# An antibody Fv against an anti-sigma factor antagonist, edit by edit

Target, an anti-sigma factor antagonist from Cytophagales (possibly one domain of it): MVEISTKEEADYCLIEVNGEVDASSSIELDDAIKAALEKKLNLLIDLQKLDYISSAGLGVFISYLEEFKENERKMILFGLQPKVREVFEILGLQHIIKMVDTKSEGIDAV

Starting binder, an antibody Fv, with residues written H: or L: by chain and numbered sequentially along each: VH: EVQLVESGGGLVQPGGSLRLSCAASGFTDRDVTIHWVRQSPGKGLEWVARIILHNGITRYADSVKGRFTISADTSKNTAYLQMNSLRAEDTAIYYCSRSEYGYFSELEYWGQGTLVTVSS VL: DIQMTQSPILLSASVGDRVTITCRASQDISILLAWYQQRTNGSPRLLIYSASNLQSGVPSRFSGSRSGTDFTLTISSLQPEDEADYYCQQGLVGPYTFGAGTKVEIK

Everything said here about structure and binding is a structure prediction model's reasonable guess; none of it has been measured.

## The light-chain loops and the tip of CDR-H3

The first candidate carries two light-chain edits, L:L32→R in CDR-L1 and L:V93→G in CDR-L3. In the starting design, the first baseline, L:L32 lightly grazes the target's I62 and I96, while L:V93 rests against the target's E66. What happens to binding with this pair is that it is predicted to go down, by a large margin, and the baseline stands. The model doesn't place the variant with confidence, so there are no new contacts to read. A plausible reason is that a charged arginine fits poorly beside two isoleucines, but the loss can't be divided between the edits.

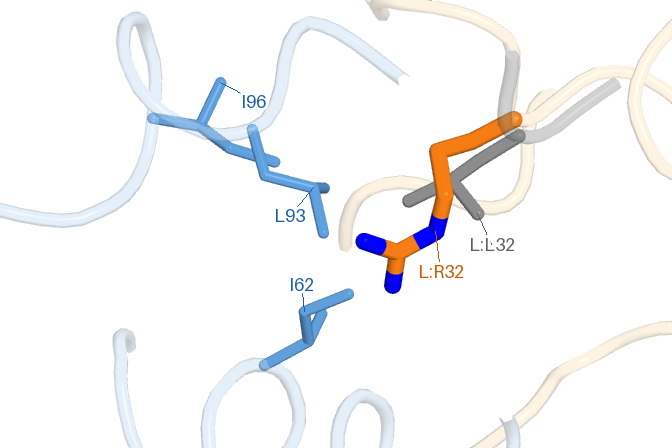
Close-up of L:L32→R, with the variant laid onto the earlier design's pose: old side chain gray, new one orange, and target residues I62, L93 and I96 blue. The close-ups each come from a single predicted structure, whose polar contacts are dashed; the discussion ignores those that don't recur across predictions.

The next candidate has one edit, H:G102→A, at the tip of CDR-H3. The glycine only skims the target's A56 and G59. From what the model says, H:G102→A likely has no real effect on binding, and the baseline is kept. The alanine finds no lasting contact of its own, and nearby H:Y103 no longer rests on S55. A single added methyl that touches nothing would be expected to change little.

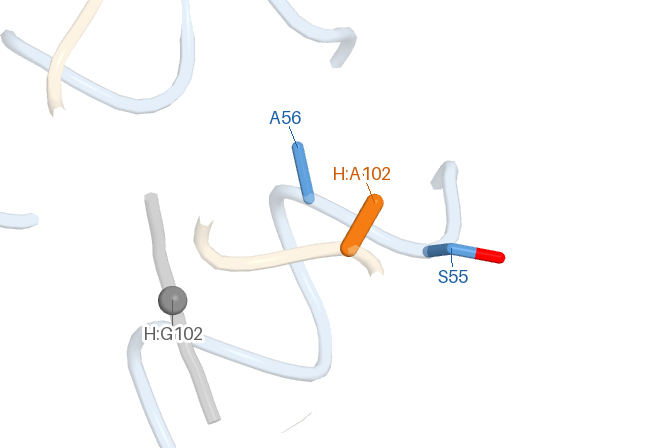
Close-up of H:G102→A, with the old binder laid onto the new pose, beside target residues S55 and A56.

Three edits come together in the following candidate: H:H54→L in CDR-H2, H:Y103→F in CDR-H3 and L:L32→P in CDR-L1. At the outset H:H54 sits on the target's I27 and D30 and hydrogen-bonds to D31, H:Y103 covers S55 and A56, and L:L32 has only its light touch on I62 and I96. The binder is changed by all three; what follows for binding is a predicted impairment, and the baseline is unchanged. H:L54 still covers I27 and D30 but has no hydrogen bond to D31. H:F103 keeps S55 alone, and L:P32 has no steady partner. H:Y101 also loses its contacts with D30, and the backbone bond from H:N55 to K34 disappears. Losing polar contacts to acidic residues probably contributes, though no single edit can be blamed.

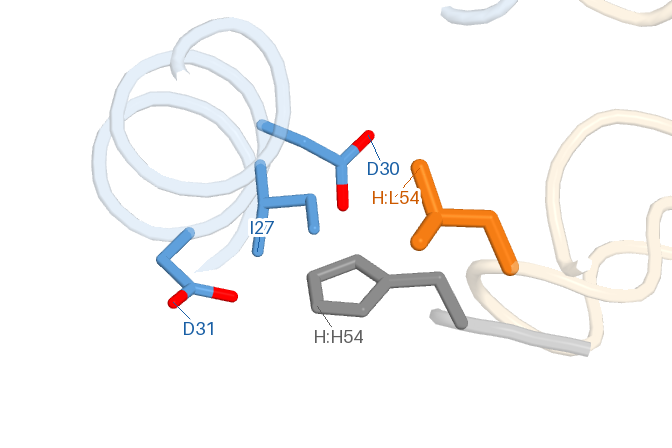
Close-up of H:H54→L beside target residues I27, D30 and D31.

## CDR-L1 at L91 and CDR-L3 at E66

Next comes L:S30→A in CDR-L1. The serine's side chain hydrogen-bonds to the backbone of the target's L91. The L:S30→A mutant should, by prediction, bind the target far more avidly than the baseline, and it becomes the new baseline. The alanine gives up that hydrogen bond and rests on neighboring G92 instead. A small nonpolar side chain may suit this largely hydrophobic edge better, but the contacts alone don't account for so large a gain.

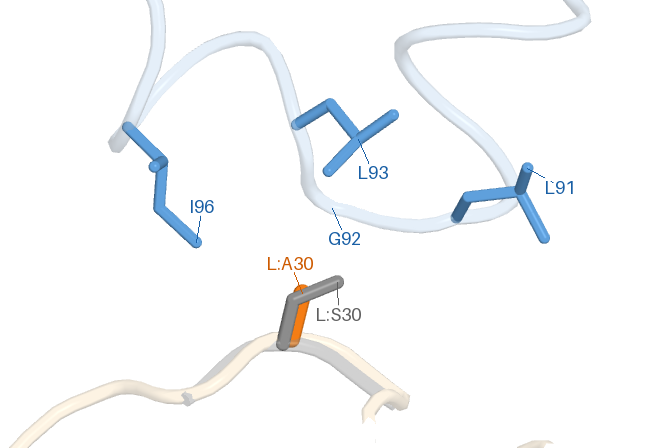
Close-up of L:S30→A beside target residues L91, G92, L93 and I96.

Onto that baseline go H:E106→T, at the base of CDR-H3, and L:V93→F in CDR-L3. H:E106 has no steady contact with the target; L:V93 lies against E66. What happens to binding with these two is that it is predicted to go up, and both edits are carried forward. H:T106 still touches nothing, whereas L:F93 covers both L65 and E66. In CDR-H3, H:Y103 takes over the hydrogen bond to D30 that H:Y101 had been making. The larger aromatic surface of L:F93 offers a likely reason, but the edits aren't tested apart, so H:T106 may share in the gain.

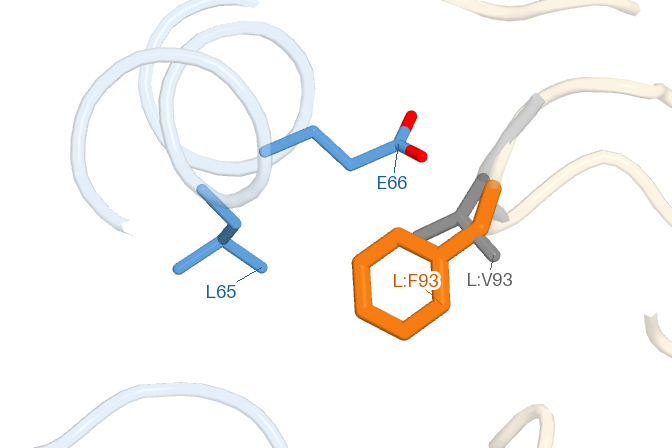
Close-up of L:V93→F beside target residues L65 and E66.

One position along, L:G94→E changes a glycine whose backbone hydrogen-bonds to the target's E66. From what the model says, L:G94→E likely diminishes binding severely, and the baseline remains as it was. The new glutamate makes no steady contact, and the backbone bond to E66 is gone. So are the salt bridge from H:R59 to E66 and the contact between L:D28 and I96, although L:F93 gains I96. Repulsion between two negative charges, L:E94 and the target's E66, is the likely cause.

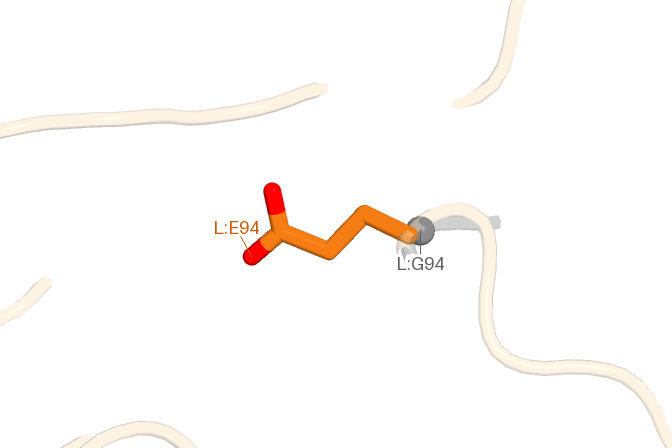
Close-up of L:G94→E, with the old binder laid onto the new pose and no target residue near enough to be drawn.

## CDR-H1 and the heavy-chain loops near D30 and A56

In CDR-H1, the edit is H:R30→L, replacing an arginine that just grazes the target's I27. The binder is changed by H:R30→L; what follows for binding is, by prediction, no net effect, and the baseline is kept. The leucine has no lasting contact. A side chain this marginal to the interface probably has little to lose.

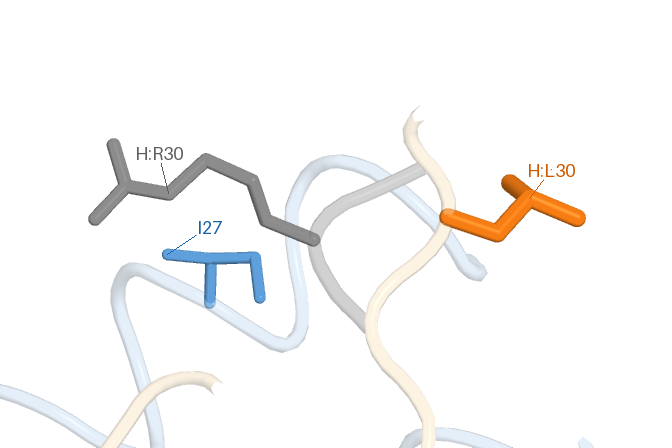
Close-up of H:R30→L beside target residue I27.

H:G102→A now returns, this time on the improved baseline, where the glycine has no steady contact with the target. The H:G102→A mutant should, by prediction, bind the target more avidly than the baseline, and it takes over that role. Here the alanine rests on A56. H:Y101 regains its hydrogen bond to D30 and also covers A56, while H:Y103 gives up D30 and G59. The small hydrophobic contact between two alanines may help. The same edit made no difference in the starting design, so its value seems to depend on the surrounding loops.

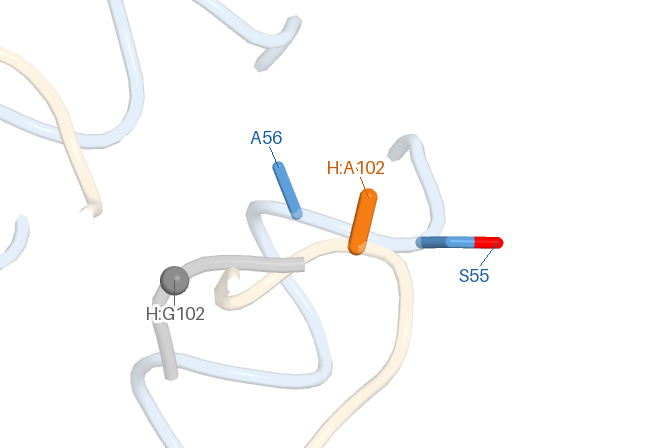
Close-up of H:G102→A on the later baseline, with the old binder laid onto the new pose, beside target residues S55 and A56.

A triple candidate combines H:N55→Y in CDR-H2, L:D28→T in CDR-L1 and L:F93→R in CDR-L3. H:N55 hydrogen-bonds to D30 and Y64, lies along K34 and bonds to K34 through its backbone. L:D28 touches I96, and L:F93 covers L65 and E66. What happens to binding with this set is that it is predicted to go down steeply, leaving the baseline in place. The variant has no confidently modelled position, so the contacts offer no explanation. The edits disturb three working contact sites at once, and none can be singled out.

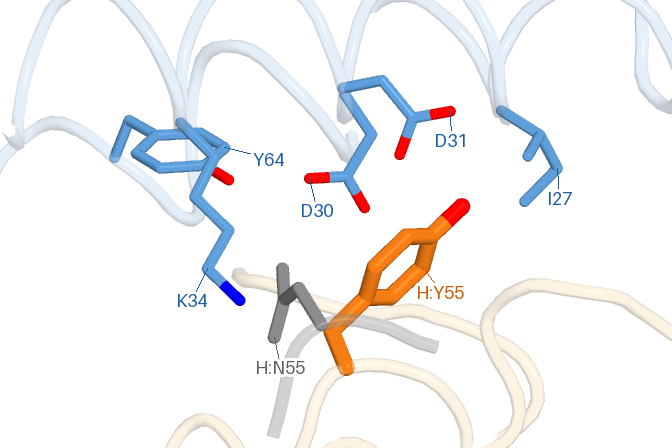
Close-up of H:N55→Y, with the variant laid onto the earlier design's pose, beside target residues I27, D30, D31, K34 and Y64.

Back at the tip of CDR-H3, H:A102→D replaces the alanine that rests on A56. From what the model says, H:A102→D likely diminishes binding, and the baseline stays. The aspartate's side chain does hydrogen-bond to the backbone of A56, and H:F104 reaches S55. But H:Y101 no longer lies against D30, and H:D31 now sits close to that same target aspartate. Like charges brought near each other may outweigh the added hydrogen bond.

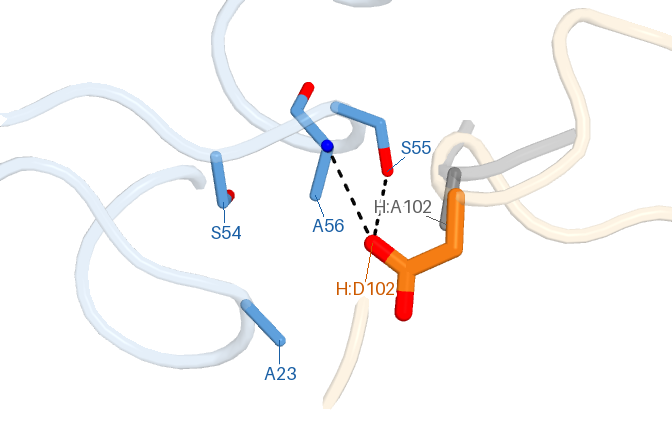
Close-up of H:A102→D beside target residues A23, S54, S55 and A56.

## The light-chain loops along I62, L91 and I96

Three light-chain edits arrive together: L:I31→V in CDR-L1, with L:G91→T and L:G94→T in CDR-L3. L:I31 rests on the target's L91, L:G91 has no steady contact, and L:G94 bonds to E66 through its backbone. The binder is changed by all three; what follows for binding is a predicted enhancement, and the set is carried forward. L:V31 keeps its hold on L91 and adds a backbone-to-backbone hydrogen bond there. L:T94 retains the backbone bond to E66, then adds a side-chain hydrogen bond and contact with the same residue. L:T91 still touches nothing. An uncharged polar group facing a glutamate is a reasonable explanation, but the three edits aren't separated.

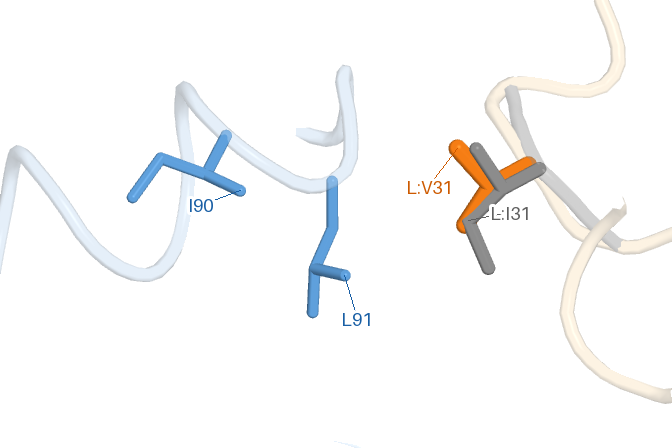
Close-up of L:I31→V beside target residues I90 and L91.

L:L32→V follows in CDR-L1, where the leucine now rests on the target's I62. The L:L32→V mutant should, by prediction, bind the target just as the baseline does, and the baseline is retained. The shorter valine loses steady contact with I62, while H:F104 gains L91. The side chain remains hydrophobic, which may be why so little changes.

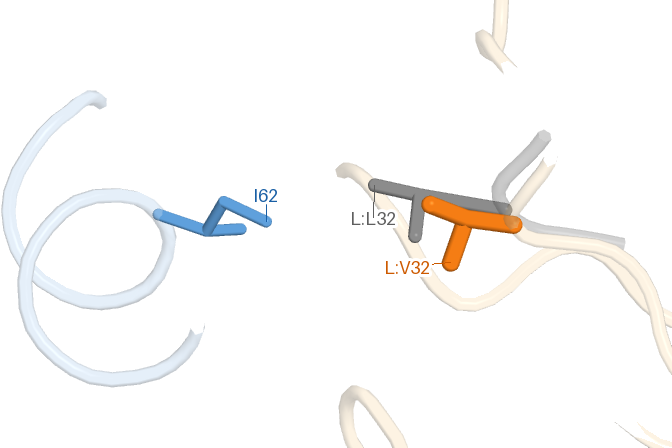
Close-up of L:L32→V beside target residue I62.

Another candidate revisits CDR-H1 with H:R30→S, at the arginine that only grazes I27. What happens to binding with H:R30→S is that it is predicted to stay put, and so does the baseline. The serine brushes I27 just as lightly, and H:F104 picks up L91. Evidently neither the arginine's charge nor its length matters much here in the model.

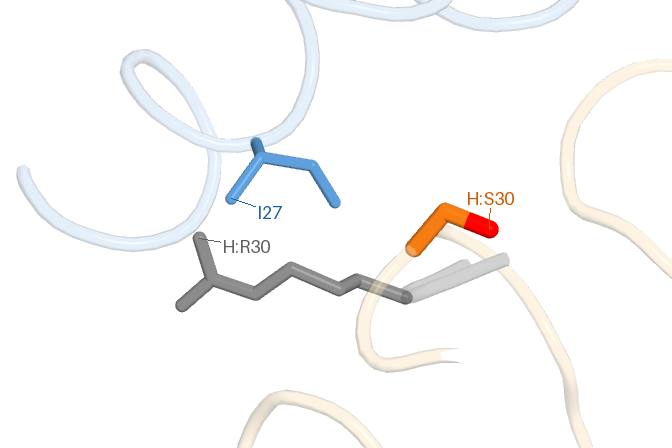
Close-up of H:R30→S beside target residue I27.

At L:D28 in CDR-L1, which lies against the target's I96, the edit is L:D28→E. From what the model says, L:D28→E likely has no effect on binding, and the baseline holds. The glutamate leans on H95 instead, and L:A30 picks up I96. Since the charge is the same and only the length differs, a small effect is unsurprising.

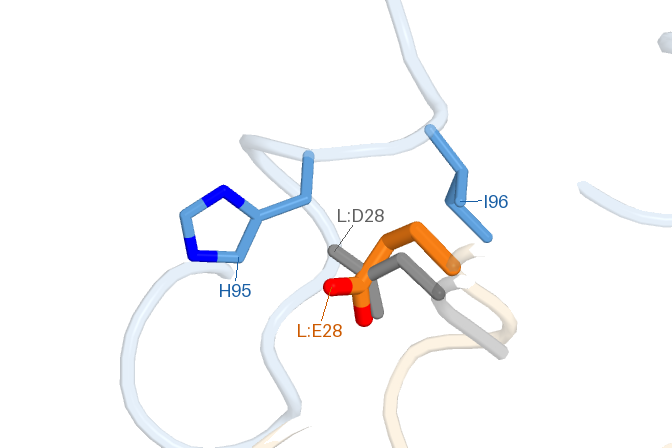
Close-up of L:D28→E beside target residues H95 and I96.

## CDR-H2 at the acidic helix, and its neighbors

The next candidate pairs H:R59→P in CDR-H2 with L:L32→K in CDR-L1. H:R59 forms a salt bridge with the target's E67 and lies along E70; L:L32 sits on I62. The binder is changed by both; what follows for binding is a large predicted impairment, and the baseline survives. Neither new side chain has a steady contact. H:Y103 gains a hydrogen bond to S55, but H:N55 loses the one to Y64. Removing a positive charge from a cluster of glutamates is a likely cause, though the lysine placed near I62 may also contribute.

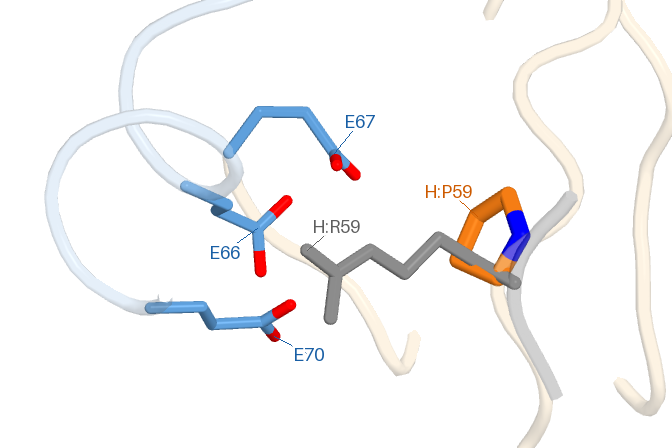
Close-up of H:R59→P beside target residues E66, E67 and E70.

Three more edits are combined next: H:R30→N in CDR-H1, H:R50→L in CDR-H2 and L:L92→H in CDR-L3. H:R30 grazes I27, H:R50 grazes E67, and L:L92 rests on I96. The triple mutant should, by prediction, bind the target far less avidly than the baseline, which is kept. The model settles on no trustworthy position for it, so the cause stays open. Swapping a hydrophobic leucine for a more polar histidine beside I96 is one candidate explanation among several.

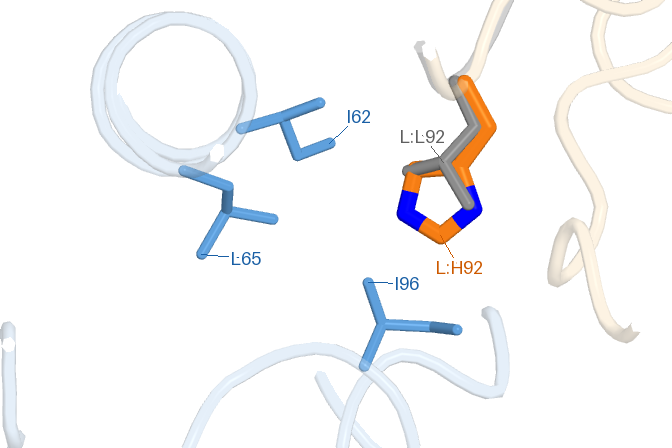
Close-up of L:L92→H, with the variant laid onto the earlier design's pose, beside target residues I62, L65 and I96.

In CDR-H3, H:Y101→I replaces a tyrosine that hydrogen-bonds to D30 and covers D30, A56, G59 and V60. What happens to binding with H:Y101→I is that it is predicted to stay put, and the baseline is unchanged. The isoleucine loses D30 altogether but still covers A56, G59 and V60. Keeping that hydrophobic contact may compensate for the lost hydrogen bond.

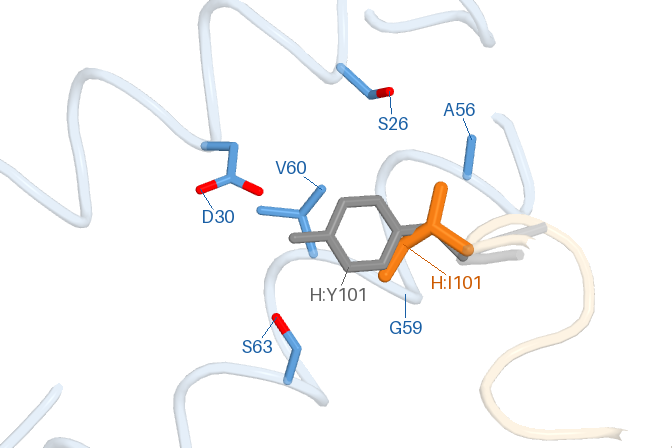
Close-up of H:Y101→I beside target residues S26, D30, A56, G59, V60 and S63.

The same position changes again in a candidate that joins H:N55→Y and H:I57→H in CDR-H2 with H:Y101→S in CDR-H3. H:N55 bonds to D30, Y64 and the K34 region as before, H:I57 covers Y64 and E67, and H:Y101 has the contacts just described. From what the model says, this trio likely diminishes binding severely, and the baseline stands. H:Y55 still reaches D30 and K34, and H:H57 hydrogen-bonds to E67, but H:S101 keeps only G59. H:H54 also comes away from I27 and D30. Lost hydrophobic cover is a likely factor, with the blame shared among three edits.

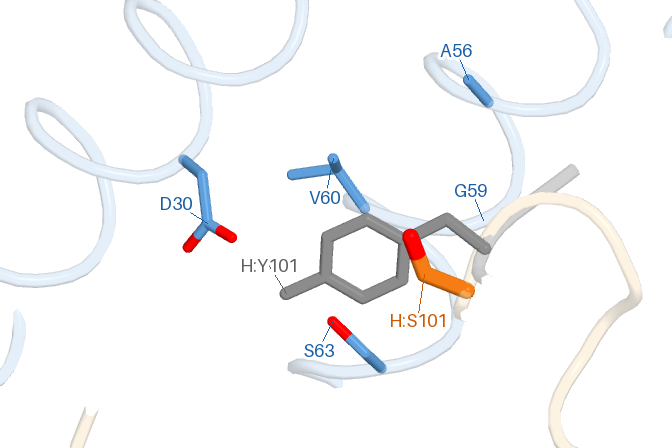
Close-up of H:Y101→S beside target residues D30, A56, G59, V60 and S63.

## The best design as a whole

The best design is therefore the baseline set by L:I31→V, L:G91→T and L:G94→T. It also carries L:S30→A, L:V93→F, H:E106→T and H:G102→A, and is predicted to bind far better than the starting design.

Best design: VH: EVQLVESGGGLVQPGGSLRLSCAASGFTDRDVTIHWVRQSPGKGLEWVARIILHNGITRYADSVKGRFTISADTSKNTAYLQMNSLRAEDTAIYYCSRSEYAYFSTLEYWGQGTLVTVSS VL: DIQMTQSPILLSASVGDRVTITCRASQDIAVLLAWYQQRTNGSPRLLIYSASNLQSGVPSRFSGSRSGTDFTLTISSLQPEDEADYYCQQTLFTPYTFGAGTKVEIK

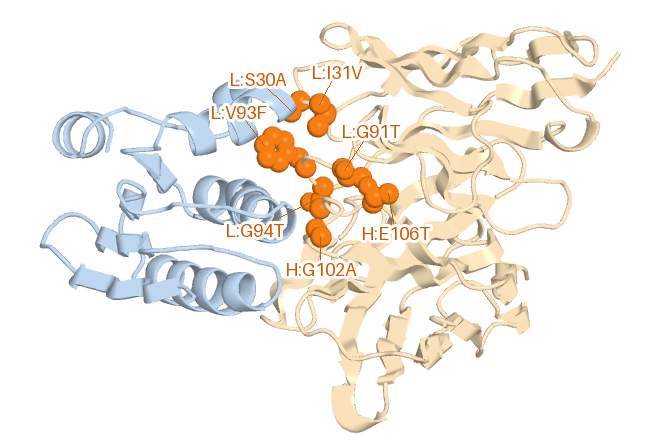
The whole final complex, with the target pale blue, the binder pale orange and the side chains that differ from the start shown as orange spheres.

## What this target wants from a binder

The predictions favor a heavy chain that answers the target's acidic residues and a light chain that covers its hydrophobic edge. In CDR-H2, they favor keeping H:R59 positive near E67 and E70, H:N55 polar by D30, K34 and Y64, H:H54 on I27 and the neighboring aspartates, and H:I57 hydrophobic. Replacements at these positions fared badly, but always in company, so the evidence is indirect.

In CDR-H3, position 102 favors a small, uncharged alanine over aspartate, though alanine helped only in the later setting. H:Y101 needs hydrophobic cover over A56, G59 and V60 more than its bond to D30, since isoleucine serves as well.

On the light chain, alanine at position 30 has the clearest support. Valine at 31, phenylalanine at 93 and threonine at 94 look favorable by L91, L65 and E66, but each arrived with other edits. Leucine or valine suits position 32 near I62, and leucine is the safer choice at 92 beside I96. H:R30 tolerates leucine or serine, and L:D28 tolerates glutamate, so both offer some freedom.

The clearest thing to avoid is new negative charge, at L:94 facing E66 or at H:102. Charged side chains at L:32 are also poor bets, though they were never tried alone.